# Mutations in a minibinder against a Cutaneotrichosporon SnoaL-like domain-containing protein

The target was a SnoaL-like domain-containing protein from Cutaneotrichosporon.

Target sequence: MSVPAHIQSFVDDFYAKSDARDKAAWVDCFTPDANLDLAGKVGKGSEGIGKVCDGVWEGLARRQHHVHGIYINPAVENDVVVLGSIDMDRKDGIEIRGVEWGGRMQLKDGKLADYKVWVLPPPAKSG

Starting binder sequence: SEEEEEQEELEERWRNYFEIRFFILFGDSDDDEDLREFIEEFAREIRALGFSEELVDYVRERLR

Structure prediction before any mutation:
Amino acid sequence: MSVPAHIQSFVDDFYAKSDARDKAAWVDCFTPDANLDLAGKVGKGSEGIGKVCDGVWEGLARRQHHVHGIYINPAVENDVVVLGSIDMDRKDGIEIRGVEWGGRMQLKDGKLADYKVWVLPPPAKSG
Amino acid sequence: SEEEEEQEELEERWRNYFEIRFFILFGDSDDDEDLREFIEEFAREIRALGFSEELVDYVRERLR
């Protein structure tokens, strides 16, 4: 079973806007009273979500999401989990590579009503 | 050795993980107790997991 086309399109567009750091376009992907939890940095509504963008994106020279998979509950199509990794180049010269993340999206009328991101820890040492 | 390369690779992944978590939570933060607590807790976890003191020191440099 493939992911519905509208969900695939939304996810592609959402991360492209995030990678472009296009604040207005990215915030427009959310409903007016949406909730954002970006790995513990929380924002509510268009204004609150925009402030999260200001805090996170200002220090970056480049960001690039890599989506590894999109997963839906067949009984609830608007409840989506996305898994991927991210690369970032900070303006101060620090390079971040291959950090794994997961995101849960709750869609409403083609927009995000709720988006929760978690960053996955690497494995502990074996032995 | 293979074990040394494996540990170096894993420590680099933990450095990346630290950097992205710190950047997201505190990249534009005021100096506060939550920042200090996060750093100290992360450093304790790194040490407890058996990683190098170099990585522990890297994490703690954010307190200076």

Every structure and binding outcome here came from a computed prediction of the interface, not from measurement.

## F23L+R62Y

The takeaway for F23L+R62Y was that predicted binding improved over the starting design. In binder helix 1, Phe23 had rested against target Val56, Gly59, Leu60, Met88 and Arg90, and the smaller leucine kept Leu60 and Met88. In helix 3, binder Arg62 had placed a positive charge near target Arg90, whereas tyrosine formed a hydrogen bond to it. Binder Ile20 also gained contact with target Val119, while binder Leu25 lost target Gly40.

Relief of charge repulsion was a plausible cause, although neither mutation was tested alone. This variant became the current lead.

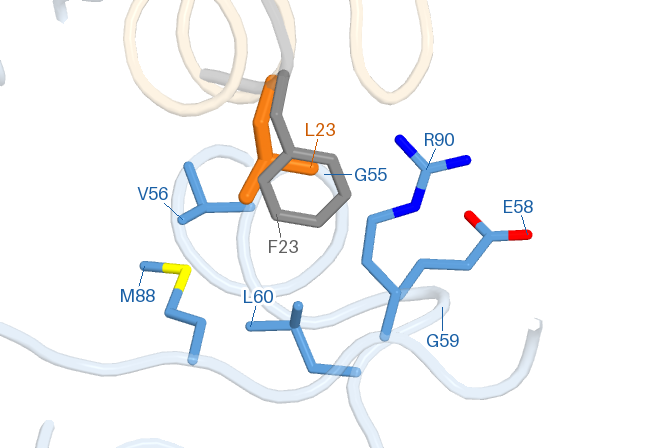
F23L near target Val56, Leu60, Met88 and Arg90, with the old side chain in gray, the new one in orange and target residues in blue. Throughout, dashed lines are the polar contacts of just the one model drawn; the text follows the consensus of the predictions, so the two can differ.

## D28Q

Against the target, the D28Q form was predicted to perform far worse than the current lead. Asp28, in a binder loop, had formed a salt bridge with target Lys41 and lain against Gly55. Glutamine exchanged both for a hydrogen bond to target Glu58, and binder Asn16 lost its packing against target Arg97. The longer, neutral side chain may have drawn the loop toward a less suitable partner. Asp28 was retained.

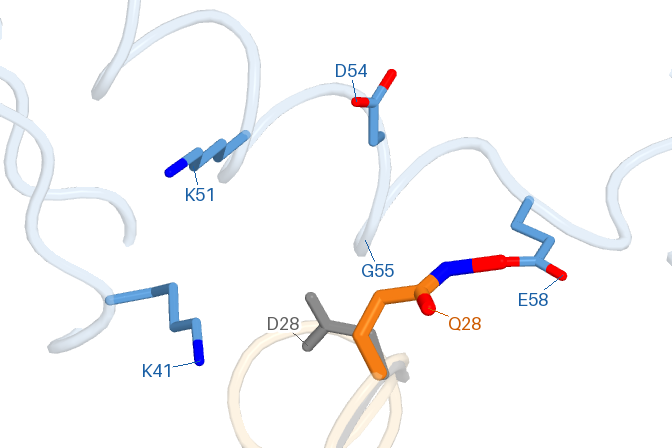
D28Q beside target Lys41, Gly55 and Glu58.

## Y17W

The computed result for Y17W pointed to a large loss in affinity relative to the current lead. Tyr17, in binder helix 1, had lain along target Val119, Leu120, Pro121 and Pro122. Tryptophan kept the last three and added a hydrogen bond to the Leu120 backbone, but both it and binder Ile20 lost contact with target Val119. The larger ring probably fitted this nonpolar stretch poorly, at a cost the new bond could not offset. The mutation was discarded.

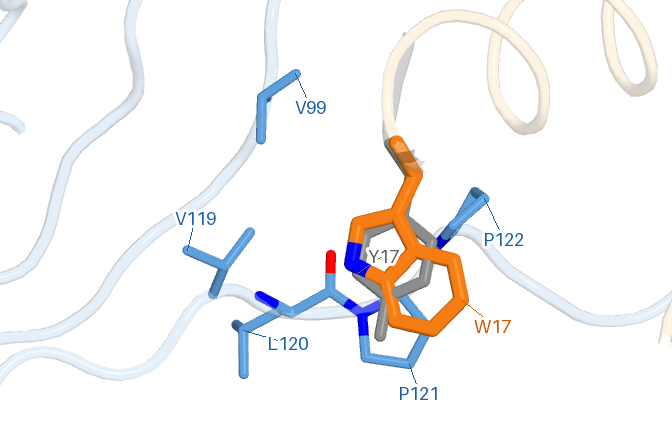
Y17W alongside target Val99 and Val119 through Pro122.

## R13P

The binder bearing R13P was expected to engage the target far less tightly than the current lead. Arg13, in binder helix 1, had paired with target Glu100 in a salt bridge and touched Pro122. The variant could not be placed reliably on the target, so its contacts were unknown. Proline removes the charge and lacks the backbone amide hydrogen that a helix needs, so it may have distorted the binding helix. Arg13 stayed.

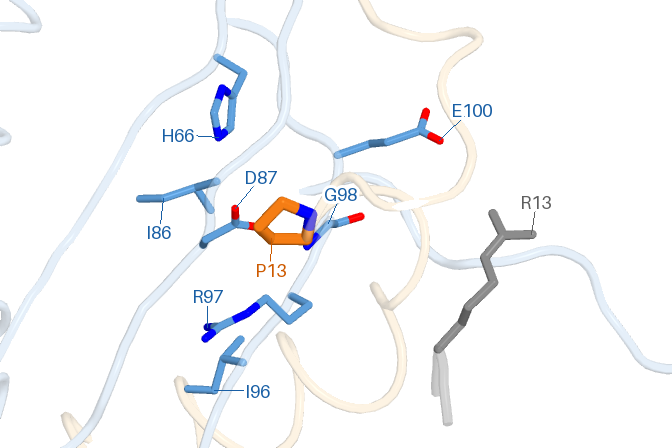
R13P laid onto the earlier design's pose, near target Ile96, Arg97 and Glu100.

## D28S

For D28S, predicted binding held roughly steady against the current lead. Serine in the binder loop only grazed target Lys41 and Gly55, giving up the salt bridge and packing of aspartate. The salt bridge therefore appeared dispensable, which suggested that D28Q had suffered from the length or new pairing of glutamine more than from lost charge. The mutation was not carried forward.

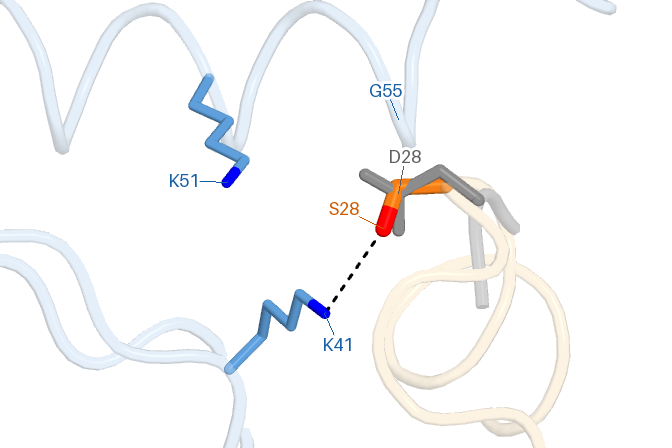
D28S with target Lys41, Lys51 and Gly55.

## Y17I

The Y17I form performed far worse than the current lead in modelled binding. Isoleucine in binder helix 1 still met target Pro121 and Pro122 but no longer reached Val119 or Leu120. Packing was also lost between binder Trp14 and target Pro123, and between binder Asn16 and target Arg97. Hydrophobicity alone seemed insufficient here, perhaps because a short, branched side chain could not span the surface covered by the tyrosine ring. Tyr17 was kept.

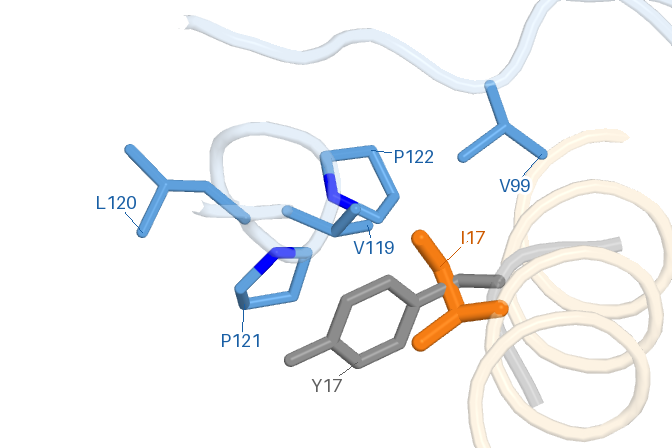
Y17I near target Val119, Leu120, Pro121 and Pro122.

## R13Y

The prediction for R13Y read as a large drop in affinity from the current lead. Tyrosine preserved the contact with target Pro122 but not the salt bridge to Glu100. Nearby in binder helix 1, Leu10 and Trp14 both stopped packing against target Pro123, and Trp14 lost its hydrogen bond to that residue's backbone. Besides removing a charge, the bulky ring may have disturbed the hold on the target's proline-rich tail. The variant was set aside.

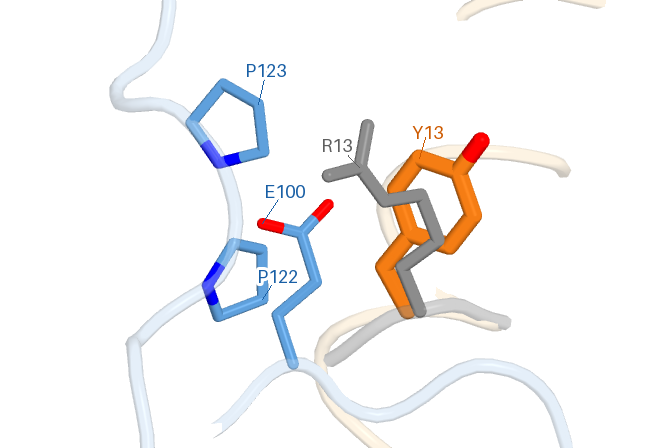
R13Y beside target Glu100, Pro122 and Pro123.

## G50W+Y62D

The binder carrying G50W+Y62D was predicted to engage the target much less tightly than the current lead. Gly50, in a binder loop, had made a backbone hydrogen bond to target Lys125, and Tyr62 in binder helix 3 had bonded to target Arg90. No dependable model of the new complex emerged. Aspartate might in principle pair with arginine, while tryptophan might strain a loop shaped around glycine, but their effects could not be separated. Neither mutation was kept.

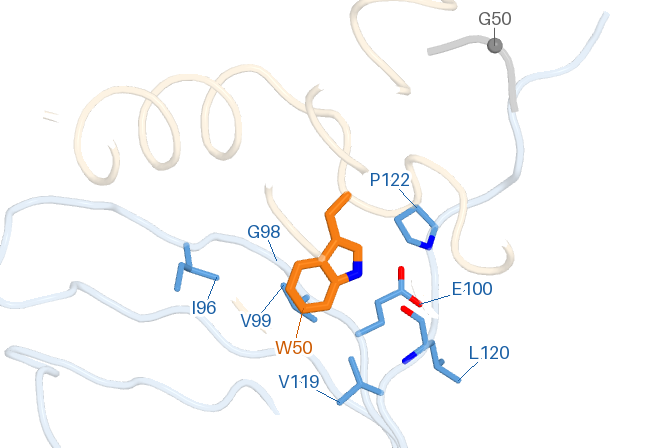
G50W, with the variant laid onto the earlier design's pose, shown with target Ile96, Val99, Glu100, Val119 and Pro122.

## D28Y+G50W

With D28Y+G50W, predicted binding deteriorated sharply from the current lead. Both mutations lay in binder loops, where Asp28 had contacted target Lys41 and Gly55, and the Gly50 backbone had bonded to target Lys125. The variant's placement was too uncertain to assign contacts. A second large loss involving G50W cast suspicion on that mutation, but a large side chain at position 28 could also have been responsible, as D28Q suggested. The pair was dropped.

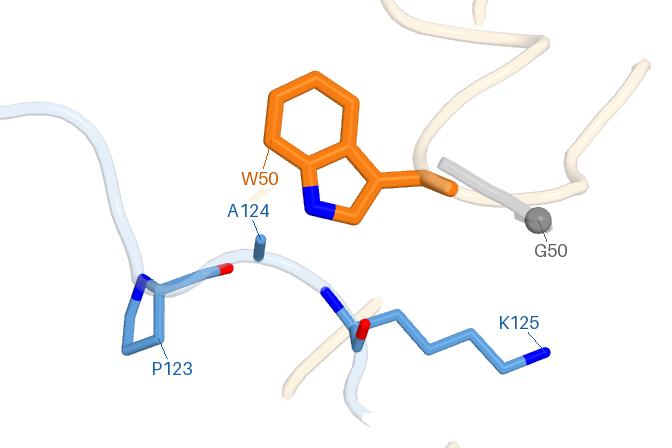
G50W, with the variant superimposed on the earlier design's pose, near target Pro123, Ala124 and Lys125.

## L10F+Y62I

Against the target, the L10F+Y62I form was computed to perform far worse than the current lead. Leu10, in binder helix 1, had nestled against target Pro123 and Lys125, while binder Tyr62 had hydrogen-bonded to target Arg90. The variant had no trustworthy bound arrangement. Phenylalanine may have crowded the target's tail, and an isoleucine side chain cannot form hydrogen bonds, but the loss could not be assigned to either. The current lead was unchanged.

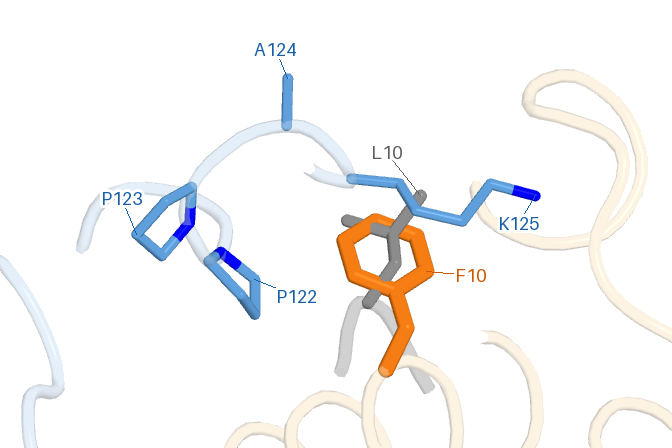
L10F with target Pro122 through Lys125.

## F51D

The modelling of F51D indicated a large loss in affinity compared with the current lead. Phe51, in a binder loop, had leaned on target Lys125. Although aspartate offered a complementary charge, no well-defined complex resulted. Lysine also has a long hydrocarbon stem, which may have suited an aromatic neighbor better, or the ring may have supported the binder's own fold. Phe51 was retained.

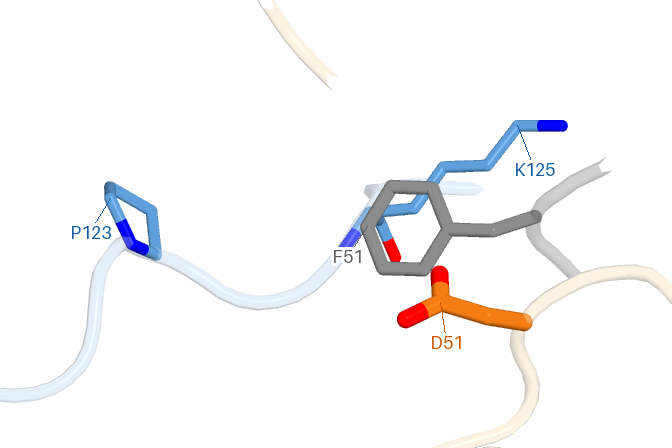
F51D laid onto the earlier design's pose, beside target Pro123 and Lys125.

## N16Q

The binder bearing N16Q was expected to hold the target less tightly than the current lead. Asn16, in binder helix 1, had touched target Ile96 and Arg97 and hydrogen-bonded to the Arg97 backbone. Glutamine kept all but the packing against Arg97, while binder Arg15 lost its bond to the backbone of target Glu95. New packing of binder Gln7 against target Lys125, and of binder Leu25 against target Gly40, did not compensate. The extra methylene may have shifted the helix against the target strand, and the mutation was not adopted.

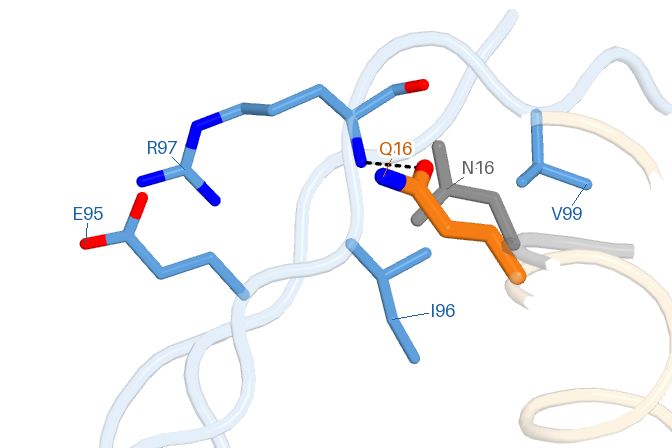
N16Q alongside target Glu95, Ile96, Arg97 and Val99.

## L49Q

The upshot of L49Q was that predicted binding improved over the current lead. Leu49, in binder helix 2, had only brushed target Ala124 and Lys125. Glutamine settled against Ala124 and formed a hydrogen bond to the Lys125 backbone. A target loop often leaves backbone polar groups available, and an amide probably suited them better than a hydrocarbon did. This variant, which also carried F23L+R62Y, became the current lead.

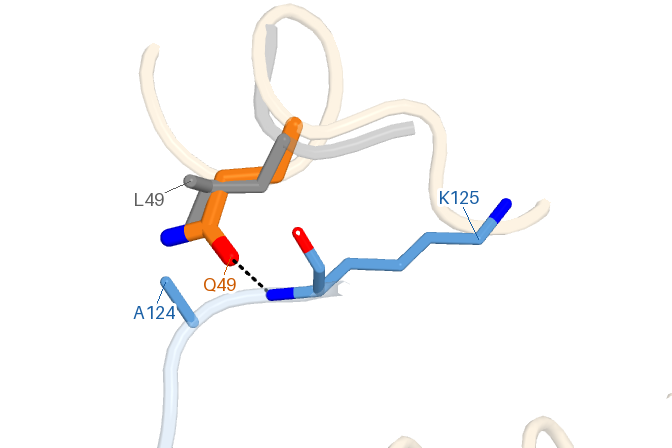
L49Q beside target Ala124 and Lys125.

## N16S+L23V

The N16S+L23V form was predicted to perform about on a par with the current lead. In binder helix 1, Ser16 kept the contact with target Ile96 and the bond to the Arg97 backbone but lost packing against Arg97. Binder Leu23 had touched target Val56, Leu60 and Met88 in the current lead, whereas valine reached only Val56. Binder Glu19 gained target Ile94, and binder Ile20 lost target Ile96 and Val119.

The two smaller side chains appeared to be tolerated together, though the contacts did not explain why reduced packing cost so little. Neither was carried forward.

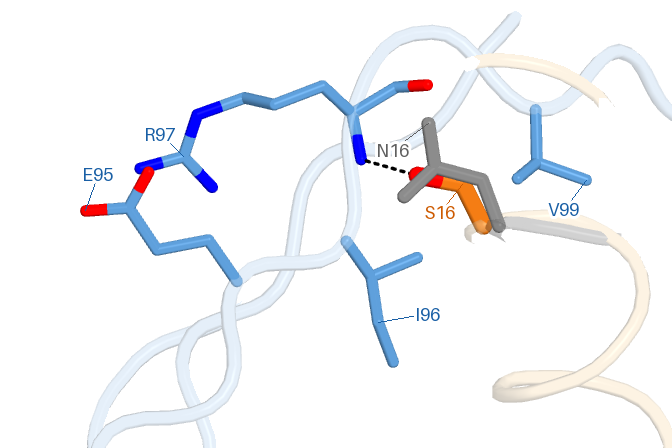
N16S near target Glu95, Ile96, Arg97 and Val99.

## Y17K

The computed reading for Y17K was a steep loss in affinity against the current lead. Lysine replaced the ring in binder helix 1 that had covered target Val119 through Pro122, and the variant found no reliable position on the target. A flexible, charged side chain was presumably a poor match for that nonpolar surface. Together with Y17W and Y17I, this suggested a need for a flat ring of about tyrosine's size. Tyr17 remained.

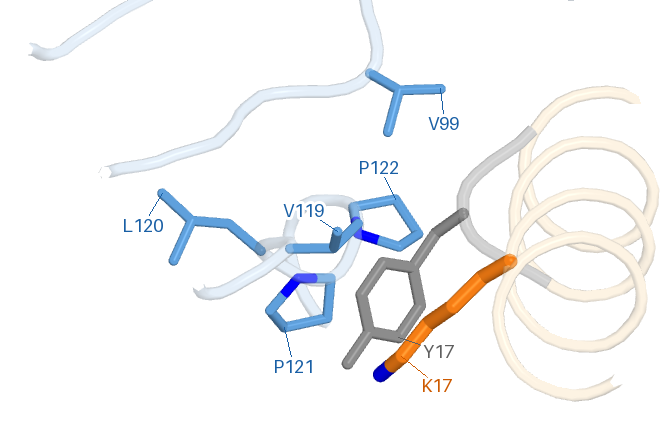
Y17K with target Val99 and Val119 through Pro122.

## N16A

The binder bearing N16A was modelled as engaging the target about as tightly as the current lead. Alanine in binder helix 1 made only glancing contact with target Ile96, Arg97 and Val99, losing the packing and hydrogen bond of asparagine. Those interactions therefore seemed to contribute little, and the penalty for N16Q more likely reflected excess length. The mutation was not adopted.

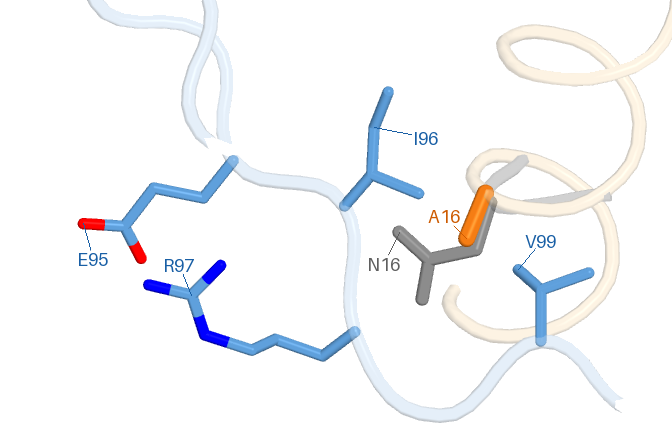
N16A beside target Glu95, Ile96, Arg97 and Val99.

## The final design and what the target favored

The best design overall carried F23L+L49Q+R62Y and was predicted to bind far better than the starting design, with a confidently modelled interface.

Final binder sequence: SEEEEEQEELEERWRNYFEIRFLILFGDSDDDEDLREFIEEFAREIRAQGFSEELVDYVREYLR

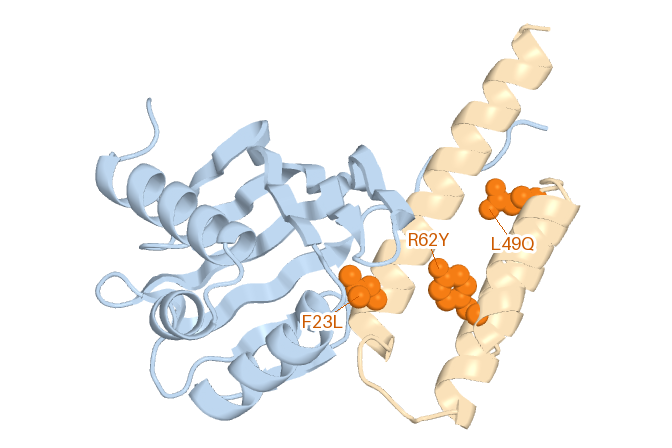
The whole final complex, with the target in pale blue, the binder in pale orange and the side chains of F23L+L49Q+R62Y as orange spheres.

The predictions favored a binder whose first helix fitted closely along target Val119 through Lys125, using binder Leu10, Arg13, Trp14 and Tyr17. Binder position 17 preferred tyrosine to larger, branched or charged replacements. Position 13 preferred arginine to proline or tyrosine, although its salt bridge to target Glu100 was absent from the final model. Binder Ile20, Leu23 and Ile24 supplied further nonpolar packing, but of these only position 23 was varied.

Around target Ala124 and Lys125, the predictions favored a hydrogen-bonding amide at binder position 49, phenylalanine at 51 and, less certainly, glycine at 50. Near target Arg90, they were consistent with an acidic partner at binder position 19 and a neutral hydrogen-bonding side chain at 62, though neither was tested in isolation. Binder positions 16 and 28 tolerated small side chains but not the longer glutamine. The features to avoid, by these predictions, were proline within the binding helix, charged replacements for binder Tyr17 or Phe51, added bulk against the target's tail and, probably, positive charge beside target Arg90.